The target is bacterial 7,8-dihydroneopterin aldolase: MHYRLKNIEVPAYIGVYESEKGLAQTLLINVDFFFDANKAALSDALEDTIDYSEIEALVRKVCLREHFQLLEKLHQVLIAAIEESFPQISELSVSLEKFPFESGSIILK

The starting antibody Fv, numbered sequentially along each chain: VH: QVQLQESGPGLVEPSGTLSLTCAVSGGSIVSNYSWTWVRQTPGTGLEWIGEISSSGTTNYNPSLKSRVTISVDKSKNQFSLKLSSVIAADTAAYYCARADYQLSPIDYWGQGTLVTVSS VL: DIQMTQSPSSLSASVGDRVSITCRASQNVYSEVNWYQQKPGKAPKLLINAASKLQSGVPSRVSGSGSGTDFTLTISSLQSEDFATYYCQQDLRRPFTFGQGTKVEIK

Folding the sequences together gives this model.
């Protein structure tokens, strides 16, 4: 099955400017993945499915545990962390949306 | 099941170095976990000291001000703690532990070992 | 650092009582709070992670709740094996900090 954690509002330490250091900025993050849910569908048992609340918790922890200058670096670290912690998923995709302008945003996919 | 056992001297002189080793059995230290040290005193309670991943990435409690070194010996399936320039306040029970690498709940604890800093 | 403050520091209760221990974080930790039980002379034991997720082998009379800054550990019907000291811990941000502990004594 394909899963999407959609529009997670995540505080992150991100950016190159001195004014951005020490202050968390809210990103919108989407996490997409595939998980073979056949066993969970047969058993109706929580231990047989992917716990997407743990994926959400991991994303928050990565974004708050160090300052990243570039969205590209944060994206790389998020991909690596999710793949390491959840080896049962595949086809992982993460998008990051930052709001550096008075209106509009930048999205990294 | 994974088991953790601390070893090392129980008595350290002031300004010396506290040195402990944690032997991991029933599992591999190269597994993707956070290998952790925690200490406990009646006065300060439980205090997270720091951690090391199997890849050698370390994170330390800032309160210990770079006095801490945590290292892994993959060949012996062990990890270690060094705390330099010890003072009386470093007298504590020291626990080695295993935590989930990214999510960080500590699911296995050693029995703990008392280390006394004599004055 | 995120401070974790437990209340009460100690309590006395009888077998069969419902007891609750609270933990307050100095800032929002979402659901990233763990609860540990420690008996005299023993290492802590993980009971609950992520505020409410019960660990394998922990009896169902033990439960956790809360989010944000306020968290509660509840034992619905106290048993003799439940007298111990209980600690909360946040693991959202390093350093991971513990509450000062709550000693549960059986009358």
């Amino acid at each position: 099955m394909h899963y999407r954690l959609k529009n997670i509002e995540v505080p992150a330490y991100i950016g190159v400017y001195e004014s951005e250091k020490g202050l968390a900025q809210t990103l919108l993050i989407n996490v997409d993945f595939f998980f073979d849910a056949n066993k969970a569908a047969l058993s109706d048992a929580l231990e047989d499915t992917i716990d997407y609340s743990e994926i959400e918790a991991l994303v928050r922890k990565v974004c708050l545990r160090e300052h990243f200058q570039l969205l590209e670096k944060l994206h790389q670290v998020l991909i690596a962390a999710i793949e390491e912690s959840f080896p049962q998923i595949s086809e992982l995709s993460v998008s990051l949306e930052k709001f550096p302008f008075e209106s509009g945003s930048i999205i990294l996919k | 099941q994974v088991q953790l056992q601390e070893s090392g001297p129980g008595l350290v002189e002031p300004s010396g170095t506290l040195s402990l080793t944690c032997a991991v059995s029933g599992g591999s230290i190269v597994s993707n976990y956070s290998w952790t040290w925690v200490r406990q005193t009646p006065g300060t309670g439980l205090e997270w000291i720091g951690e090391i991943s199997s890849s050698g990435t370390t994170n330390y409690n800032p309160s210990l001000k770079s006095r801490v070194t945590i290292s892994v010996d993959k060949s012996k399936n062990q990890f270690s703690l060094k705390l330099s320039s010890v003072i009386a306040a470093d007298t504590a029970a020291y626990y080695c532990a295993r935590a989930d690498y990214q999510l960080s709940p500590i699911d296995y604890w050693g029995q703990g070992t008392l280390v006394t800093v004599s004055s | 650092d995120i401070q974790m403050t437990q209340s009460p520091s100690s309590l006395s209760a009888s077998v069969g009582d419902r007891v609750s221990i609270t933990c307050r974080a100095s800032q929002n930790v979402y659901s990233e709070v763990n609860w540990y039980q420690q008996k005299p002379g023993k290492a802590p034991k993980l009971l609950i992670n992520a505020a409410s997720k019960l660990q394998s082998g922990v009896p169902s009379r033990v439960s956790g709740s809360g989010s944000g800054t306020d968290f509660t550990l509840t034992i619905s019907s106290l048993q003799s094996e439940d007298f111990a000291t209980y600690y909360c811990q946040q693991d959202l941000r390093r350093p991971f900090t513990f509450g000062q502990g709550t000693k549960v004594e059986i009358k």

All structures here are computed, and the effect of each replacement is inferred from prediction rather than measured.

## Variant 1: light R94Y

With light R94Y, predicted binding deteriorates relative to the starting design. In CDR-L3, light Arg94 lies against target Arg65, positive charge beside positive charge. Tyrosine removes that pairing, keeps the contact and adds a hydrogen bond between the backbones. However, heavy Gln102 loses touch with target Leu58, and heavy Leu103 with target Glu54 and Ala57, which may outweigh the local gain. The starting sequence remains the working design.

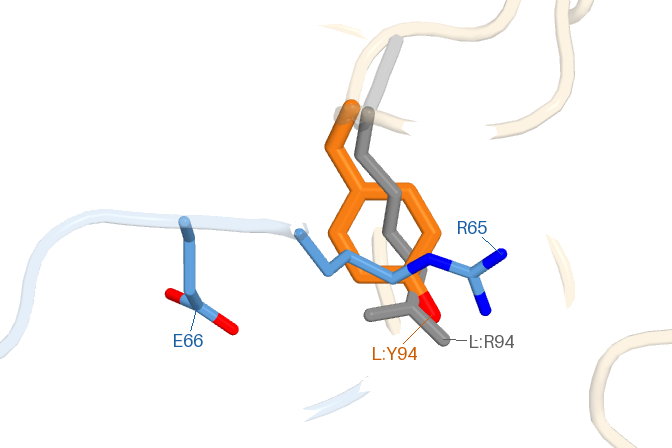
Light R94Y near target Arg65 and Glu66, with the old binder laid onto the new pose; in close-ups the old side chain is gray, the new one orange and the target blue. In every panel, a dashed line is a polar contact in that particular model; a bond that most other predictions lack is treated as absent in the text.

## Variant 2: light L92N

Introducing light L92N sharply lowers predicted affinity. Light Leu92, in CDR-L3, rests against target Leu64 while its backbone hydrogen-bonds to target Arg65. The asparagine variant cannot be placed reliably, but a polar amide is plausibly a poor partner for leucine.

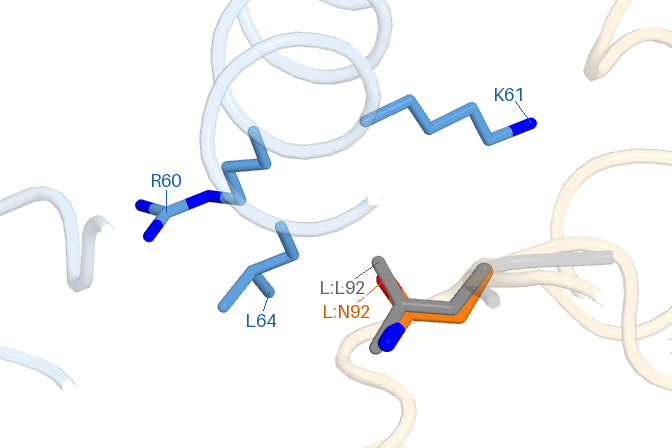
Light L92N laid onto the earlier pose, with target Arg60, Lys61 and Leu64.

## Variant 3: heavy L103R

Following heavy L103R, the complex shows essentially unchanged predicted binding. Heavy Leu103, in CDR-H3, lies along a target helix at Glu54, Ala57 and Leu58. Arginine exchanges that packing for a salt bridge to Glu54 and keeps the backbone hydrogen bond to target Lys61. Among other shifts, light Lys53 switches from target Asp51 to Glu54, and heavy Ser104 loses its hydrogen bond to target Arg65. Gains and losses appear to cancel, and leucine stays.

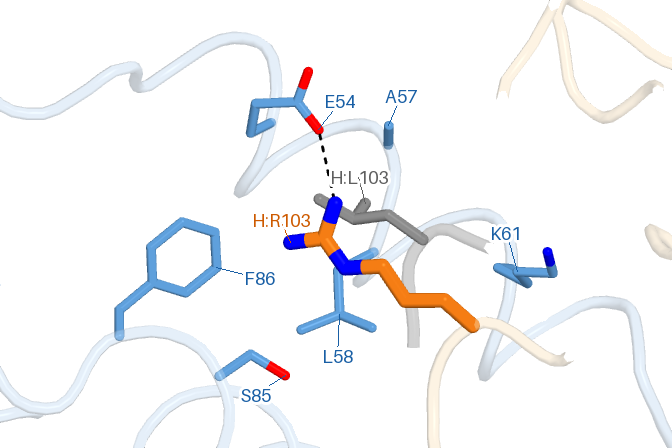
Heavy L103R with target Glu54, Ala57, Leu58, Lys61, Ser85 and Phe86.

## Variant 4: light L92Y

For light L92Y, predicted binding falls far below that of the working design. No dependable pose emerges, but the ring may be too bulky for the space beside target Leu64. Since asparagine also fares badly, both shape and nonpolar character probably matter here.

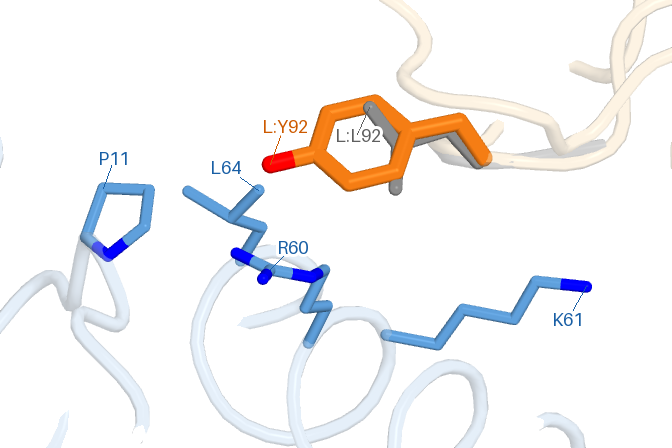
Light L92Y laid onto the earlier pose, with target Pro11, Arg60, Lys61 and Leu64.

## Variant 5: light D91Y

Putting light D91Y into the binder greatly reduces expected affinity. Light Asp91, in CDR-L3, makes a salt bridge with target Lys61 and a backbone hydrogen bond to target Arg65. The variant's pose is uncertain; replacing the lysine's charged partner with a large neutral ring is a likely cause.

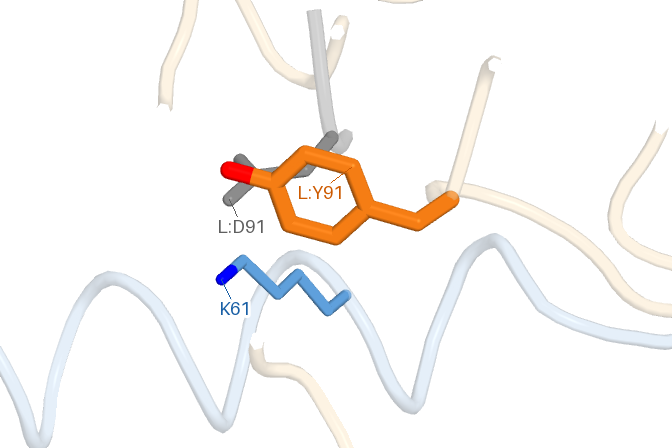
Light D91Y beside target Lys61.

## Variant 6: light E32D

After light E32D, modelled binding is severely impaired. Light Glu32, in CDR-L1, touches target Ala57 and also forms a salt bridge with target Lys61. Aspartate keeps the charge but is one carbon shorter, and the complex no longer settles into a convincing arrangement. Reach, as well as charge, seems to count.

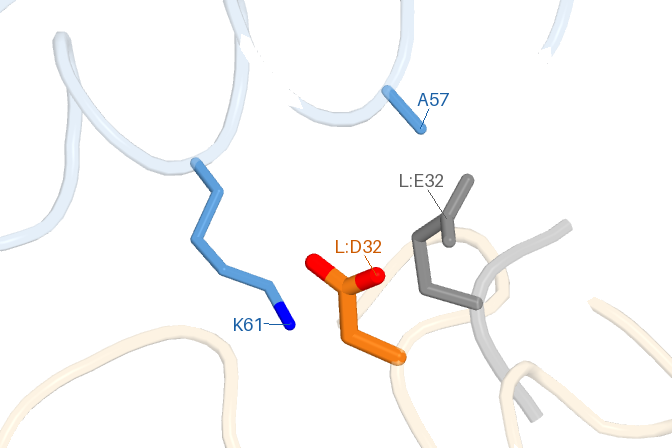
Light E32D with target Ala57 and Lys61.

## Variant 7: heavy L103D

With heavy L103D, predicted binding deteriorates steeply against the working design. There is no trustworthy pose to inspect. A short acid would give up leucine's nonpolar surface and bring negative charge toward target Glu54, with which arginine can pair.

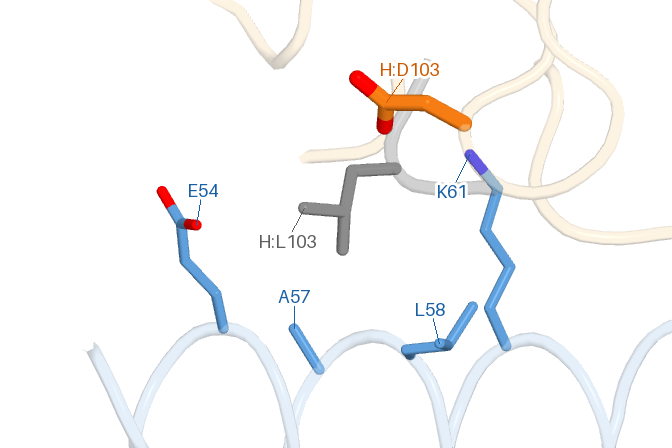
Heavy L103D with target Glu54, Ala57, Leu58 and Lys61.

## Variant 8: heavy Q102I and L103Y

Introducing heavy Q102I and L103Y together lowers predicted affinity. In CDR-H3, heavy Ile102 reproduces glutamine's contacts with target Leu58, Ala81 and Arg65. Heavy Tyr103 still touches target Leu58 and Lys61, and hydrogen-bonds to the backbone of target Glu54, but loses Ala57. Light Lys53, in CDR-L2, also gives up its salt bridge to target Asp51 and hydrogen bond to target Ser53. These losses may contribute, though neither replacement can be singled out.

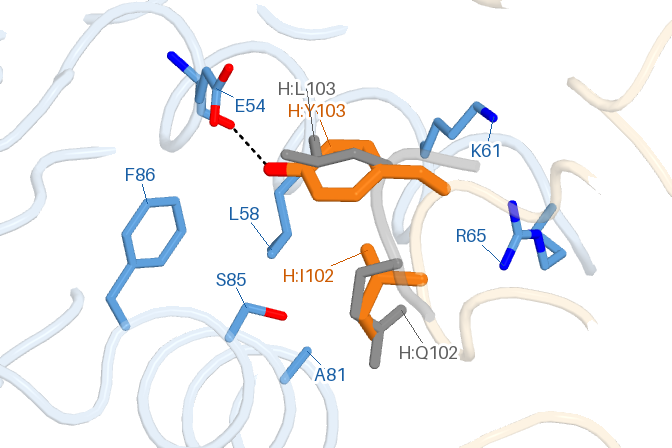
Heavy Q102I and L103Y with target Glu54, Leu58, Lys61, Arg65, Ala81, Ser85 and Phe86.

## Variant 9: heavy L103I

Following heavy L103I, the complex shows far weaker predicted binding. Isoleucine retains the backbone hydrogen bond to target Lys61 but none of leucine's packing, and light Lys53 again parts from target Asp51 and Ser53. The two side chains are isomers, so branching close to the backbone probably suits this stretch of helix poorly.

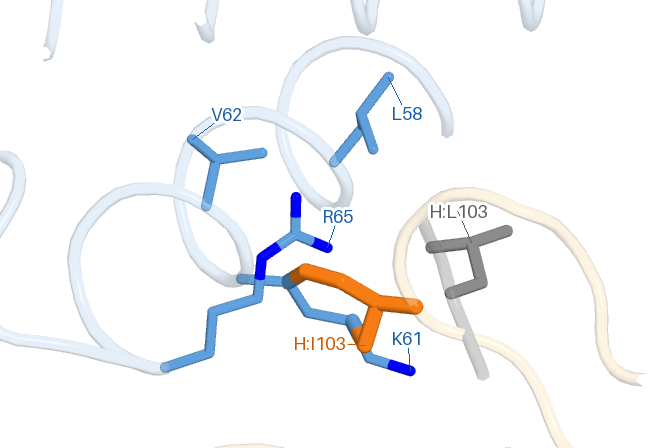
Heavy L103I, with the old binder laid onto the new pose, near target Leu58, Lys61, Val62 and Arg65.

## Variant 10: heavy Y101F and light K53D

For heavy Y101F combined with light K53D, predicted binding declines relative to the working design. In CDR-H3, heavy Tyr101 only grazes target Glu84, whereas phenylalanine settles against target Glu54 and Phe86. Light Asp53 holds no lasting contact, forfeiting the lysine's bonds to target Asp51 and Ser53. An acid facing this acidic patch is a plausible liability, but the pairing prevents a separate verdict.

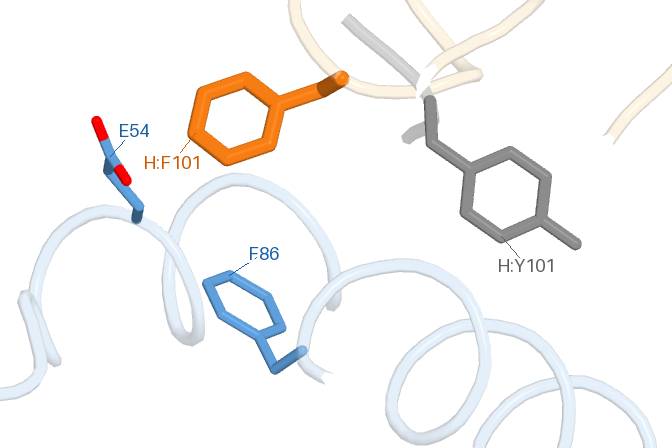
Heavy Y101F, with the old binder laid onto the new pose, near target Glu54 and Phe86.

## Variant 11: light Y30M

Introducing light Y30M cuts expected affinity drastically. Light Tyr30, in CDR-L1, leans against target Pro11 and Arg60, both good partners for a flat aromatic ring. The methionine variant has no well-defined pose, suggesting that a flexible nonpolar chain is no substitute.

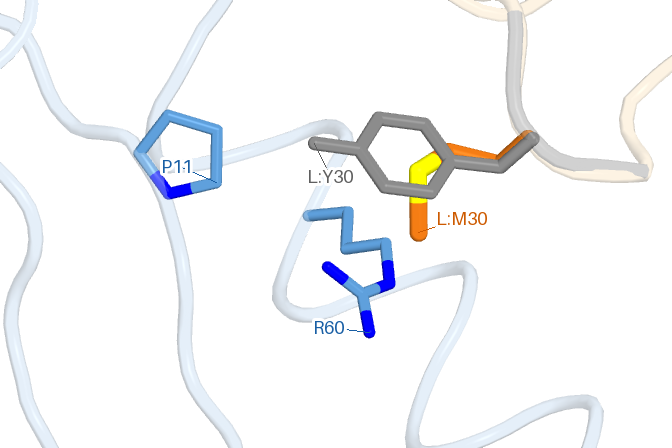
Light Y30M laid onto the earlier pose, with target Pro11 and Arg60.

## Variant 12: light Y30N

After light Y30N, modelled binding is much poorer, and the placement is again uncertain. Asparagine can hydrogen-bond, as tyrosine can, but offers little surface to target Pro11 and Arg60. Together with methionine, it points to the ring as the useful feature.

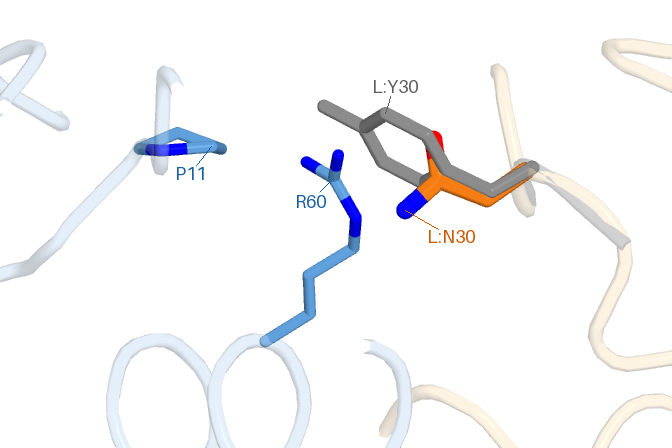
Light Y30N laid onto the earlier pose, with target Pro11 and Arg60.

## Variant 13: heavy L103G

With heavy L103G, predicted binding drops far below the working design's. No reliable complex is found. Glycine leaves no side chain to cover target Ala57 and Leu58 or reach Glu54, and may also loosen CDR-H3.

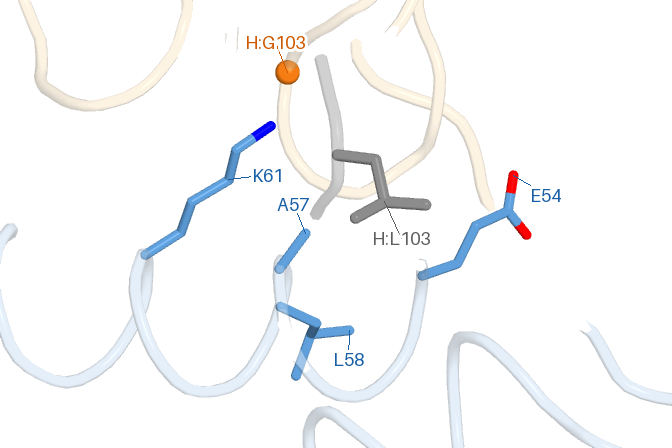
Heavy L103G laid onto the earlier pose, with target Glu54, Ala57, Leu58 and Lys61.

## Variant 14: heavy S104W and light D91Y

Introducing heavy S104W with light D91Y strongly lowers predicted affinity and leaves the pose unresolved. Small heavy Ser104, in CDR-H3, hydrogen-bonds to target Arg65, and tryptophan might crowd that spot. Yet light D91Y, which removes a salt bridge to target Lys61, is very damaging alone, so little can be learned about the tryptophan.

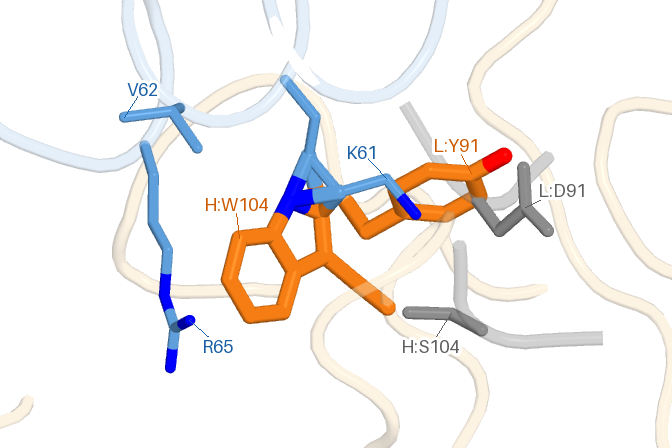
Heavy S104W and light D91Y with target Lys61, Val62 and Arg65.

## Variant 15: heavy Q102W

Following heavy Q102W, the complex shows improved predicted binding. Tryptophan keeps glutamine's contacts with target Leu58 and Ala81 and its backbone hydrogen bond to target Arg65. It also reaches target Val62 and Val77 and hydrogen-bonds to target Glu84. A broad ring with a hydrogen-bond donor appears to suit this largely nonpolar helical surface, even though heavy Leu103 slips away from target Glu54 and Ala57. This becomes the working design.

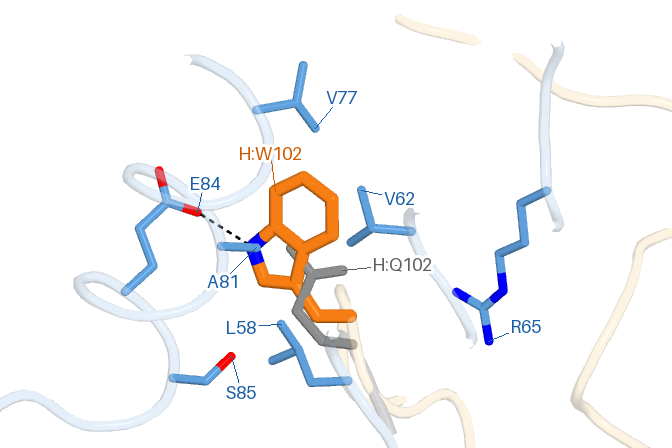
Heavy Q102W with target Leu58, Val62, Arg65, Val77, Ala81, Glu84 and Ser85.

## Variant 16: heavy L103A and light L92F

For heavy L103A with light L92F, predicted binding is far worse than in the new working design, and no credible pose results. Alanine shortens the side chain touching target Leu58, while phenylalanine adds bulk beside target Leu64. Both resemble earlier unfavorable replacements, so either could be responsible.

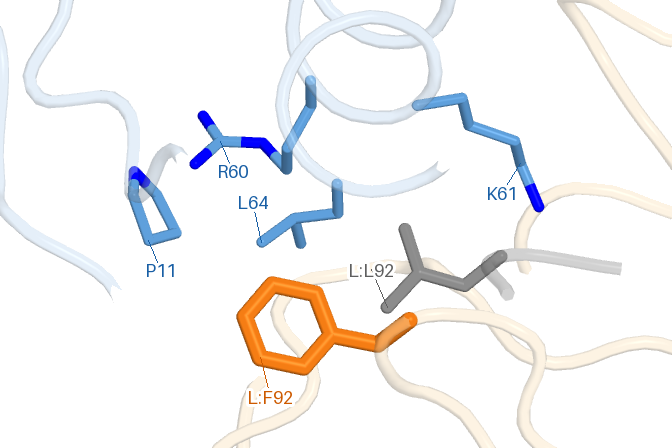
Light L92F with target Pro11, Arg60, Lys61 and Leu64.

## Variant 17: light R94Y

Introducing light R94Y into the current working design raises its predicted affinity. As before, tyrosine removes the like-charge pairing and makes a backbone hydrogen bond with target Arg65; now it lies against target Glu66 as well as Arg65. CDR-H3 adjusts: heavy Tyr101 gains a backbone hydrogen bond to target Arg65, while heavy Trp102 shifts its own to target Lys61 and loses its bond to target Glu84.

The only sequence difference from variant 1 is heavy Trp102, which perhaps anchors the loop well enough for the local gain to tell. A replacement's value can depend on its background. Light Tyr94 is carried forward.

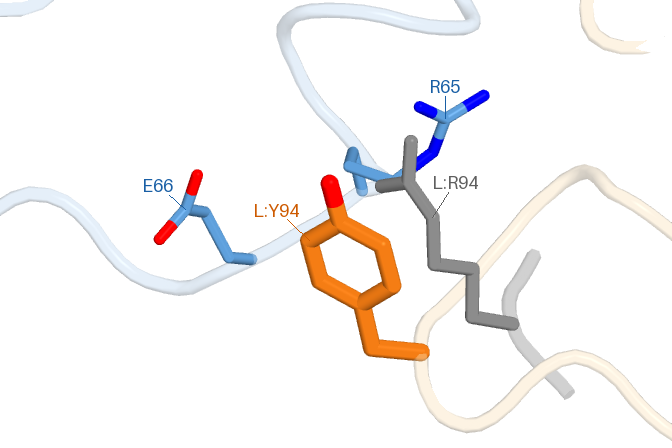
Light R94Y with target Arg65 and Glu66.

## Variant 18: heavy Y101K and L103R

Following heavy Y101K and L103R, the complex shows stronger predicted binding. Heavy Lys101 trades tyrosine's backbone hydrogen bond to target Arg65 for a salt bridge with target Glu84. Heavy Leu103 had only a faint contact left, with target Lys61; arginine makes a backbone hydrogen bond there and a salt bridge with target Glu54. Between them, heavy Trp102 leaves target Leu58 and Val62, reaches Ala80, and recovers its hydrogen bonds to Arg65 and Glu84.

Matching positive side chains to the target's glutamates plausibly explains the gain. Heavy L103R was neutral in the starting background and heavy Y101K is untested alone, so the credit goes to the pair, and both are kept.

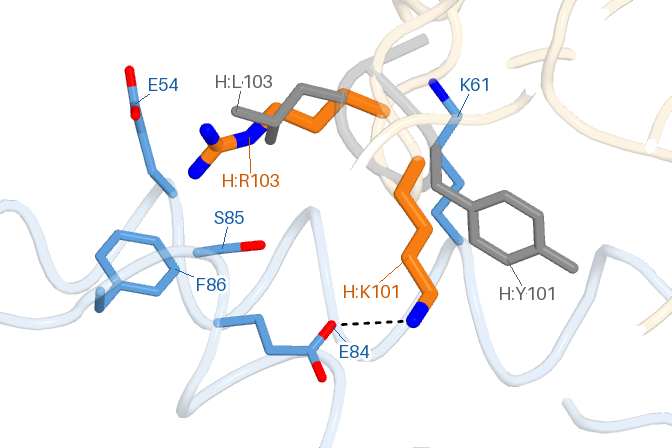
Heavy Y101K and L103R with target Glu54, Lys61, Glu84, Ser85 and Phe86.

## What the target wants

The best design combines heavy Y101K, Q102W and L103R with light R94Y. It has a confidently modelled interface and is predicted to bind far better than the start.

Its sequence: VH: QVQLQESGPGLVEPSGTLSLTCAVSGGSIVSNYSWTWVRQTPGTGLEWIGEISSSGTTNYNPSLKSRVTISVDKSKNQFSLKLSSVIAADTAAYYCARADKWRSPIDYWGQGTLVTVSS VL: DIQMTQSPSSLSASVGDRVSITCRASQNVYSEVNWYQQKPGKAPKLLINAASKLQSGVPSRVSGSGSGTDFTLTISSLQSEDFATYYCQQDLRYPFTFGQGTKVEIK

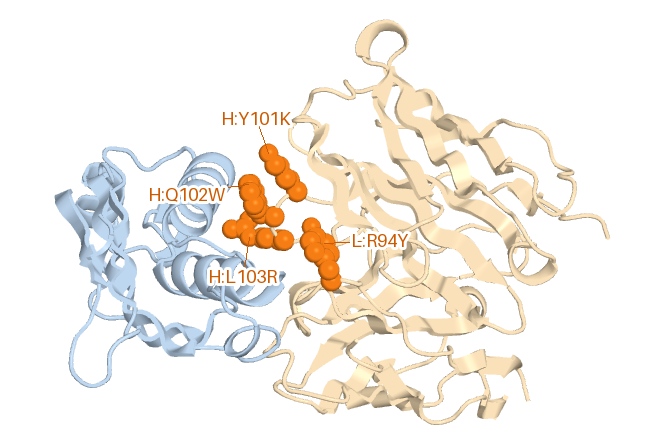
The whole final complex, with the target pale blue, the binder pale orange and the side chains that differ from the start as orange spheres.

In CDR-H3, the predictions favor tryptophan at heavy 102, against target Val77, Ala80 and Ala81, flanked by long positive side chains: heavy Lys101 for target Glu84 and heavy Arg103 for target Glu54. Light Lys53 also pairs with that Glu54.

Around target Lys61 they favor acids of the original lengths, light Glu32 and Asp91. Light 30 prefers its aromatic ring, finally beside target Arg60 and Leu64, and light 92 its leucine, against the same Leu64. Target Arg65 is held by heavy Ser104, light Phe96 and backbone hydrogen bonds from CDR-H3 and CDR-L3. Tyrosine at light 94 is favored beside it, though only in designs with heavy Trp102.

The predictions argue against shortening or removing the acids at target Lys61, losing the ring at light 30, placing polar or aromatic residues at light 92, and using tiny, acidic or beta-branched residues at heavy 103.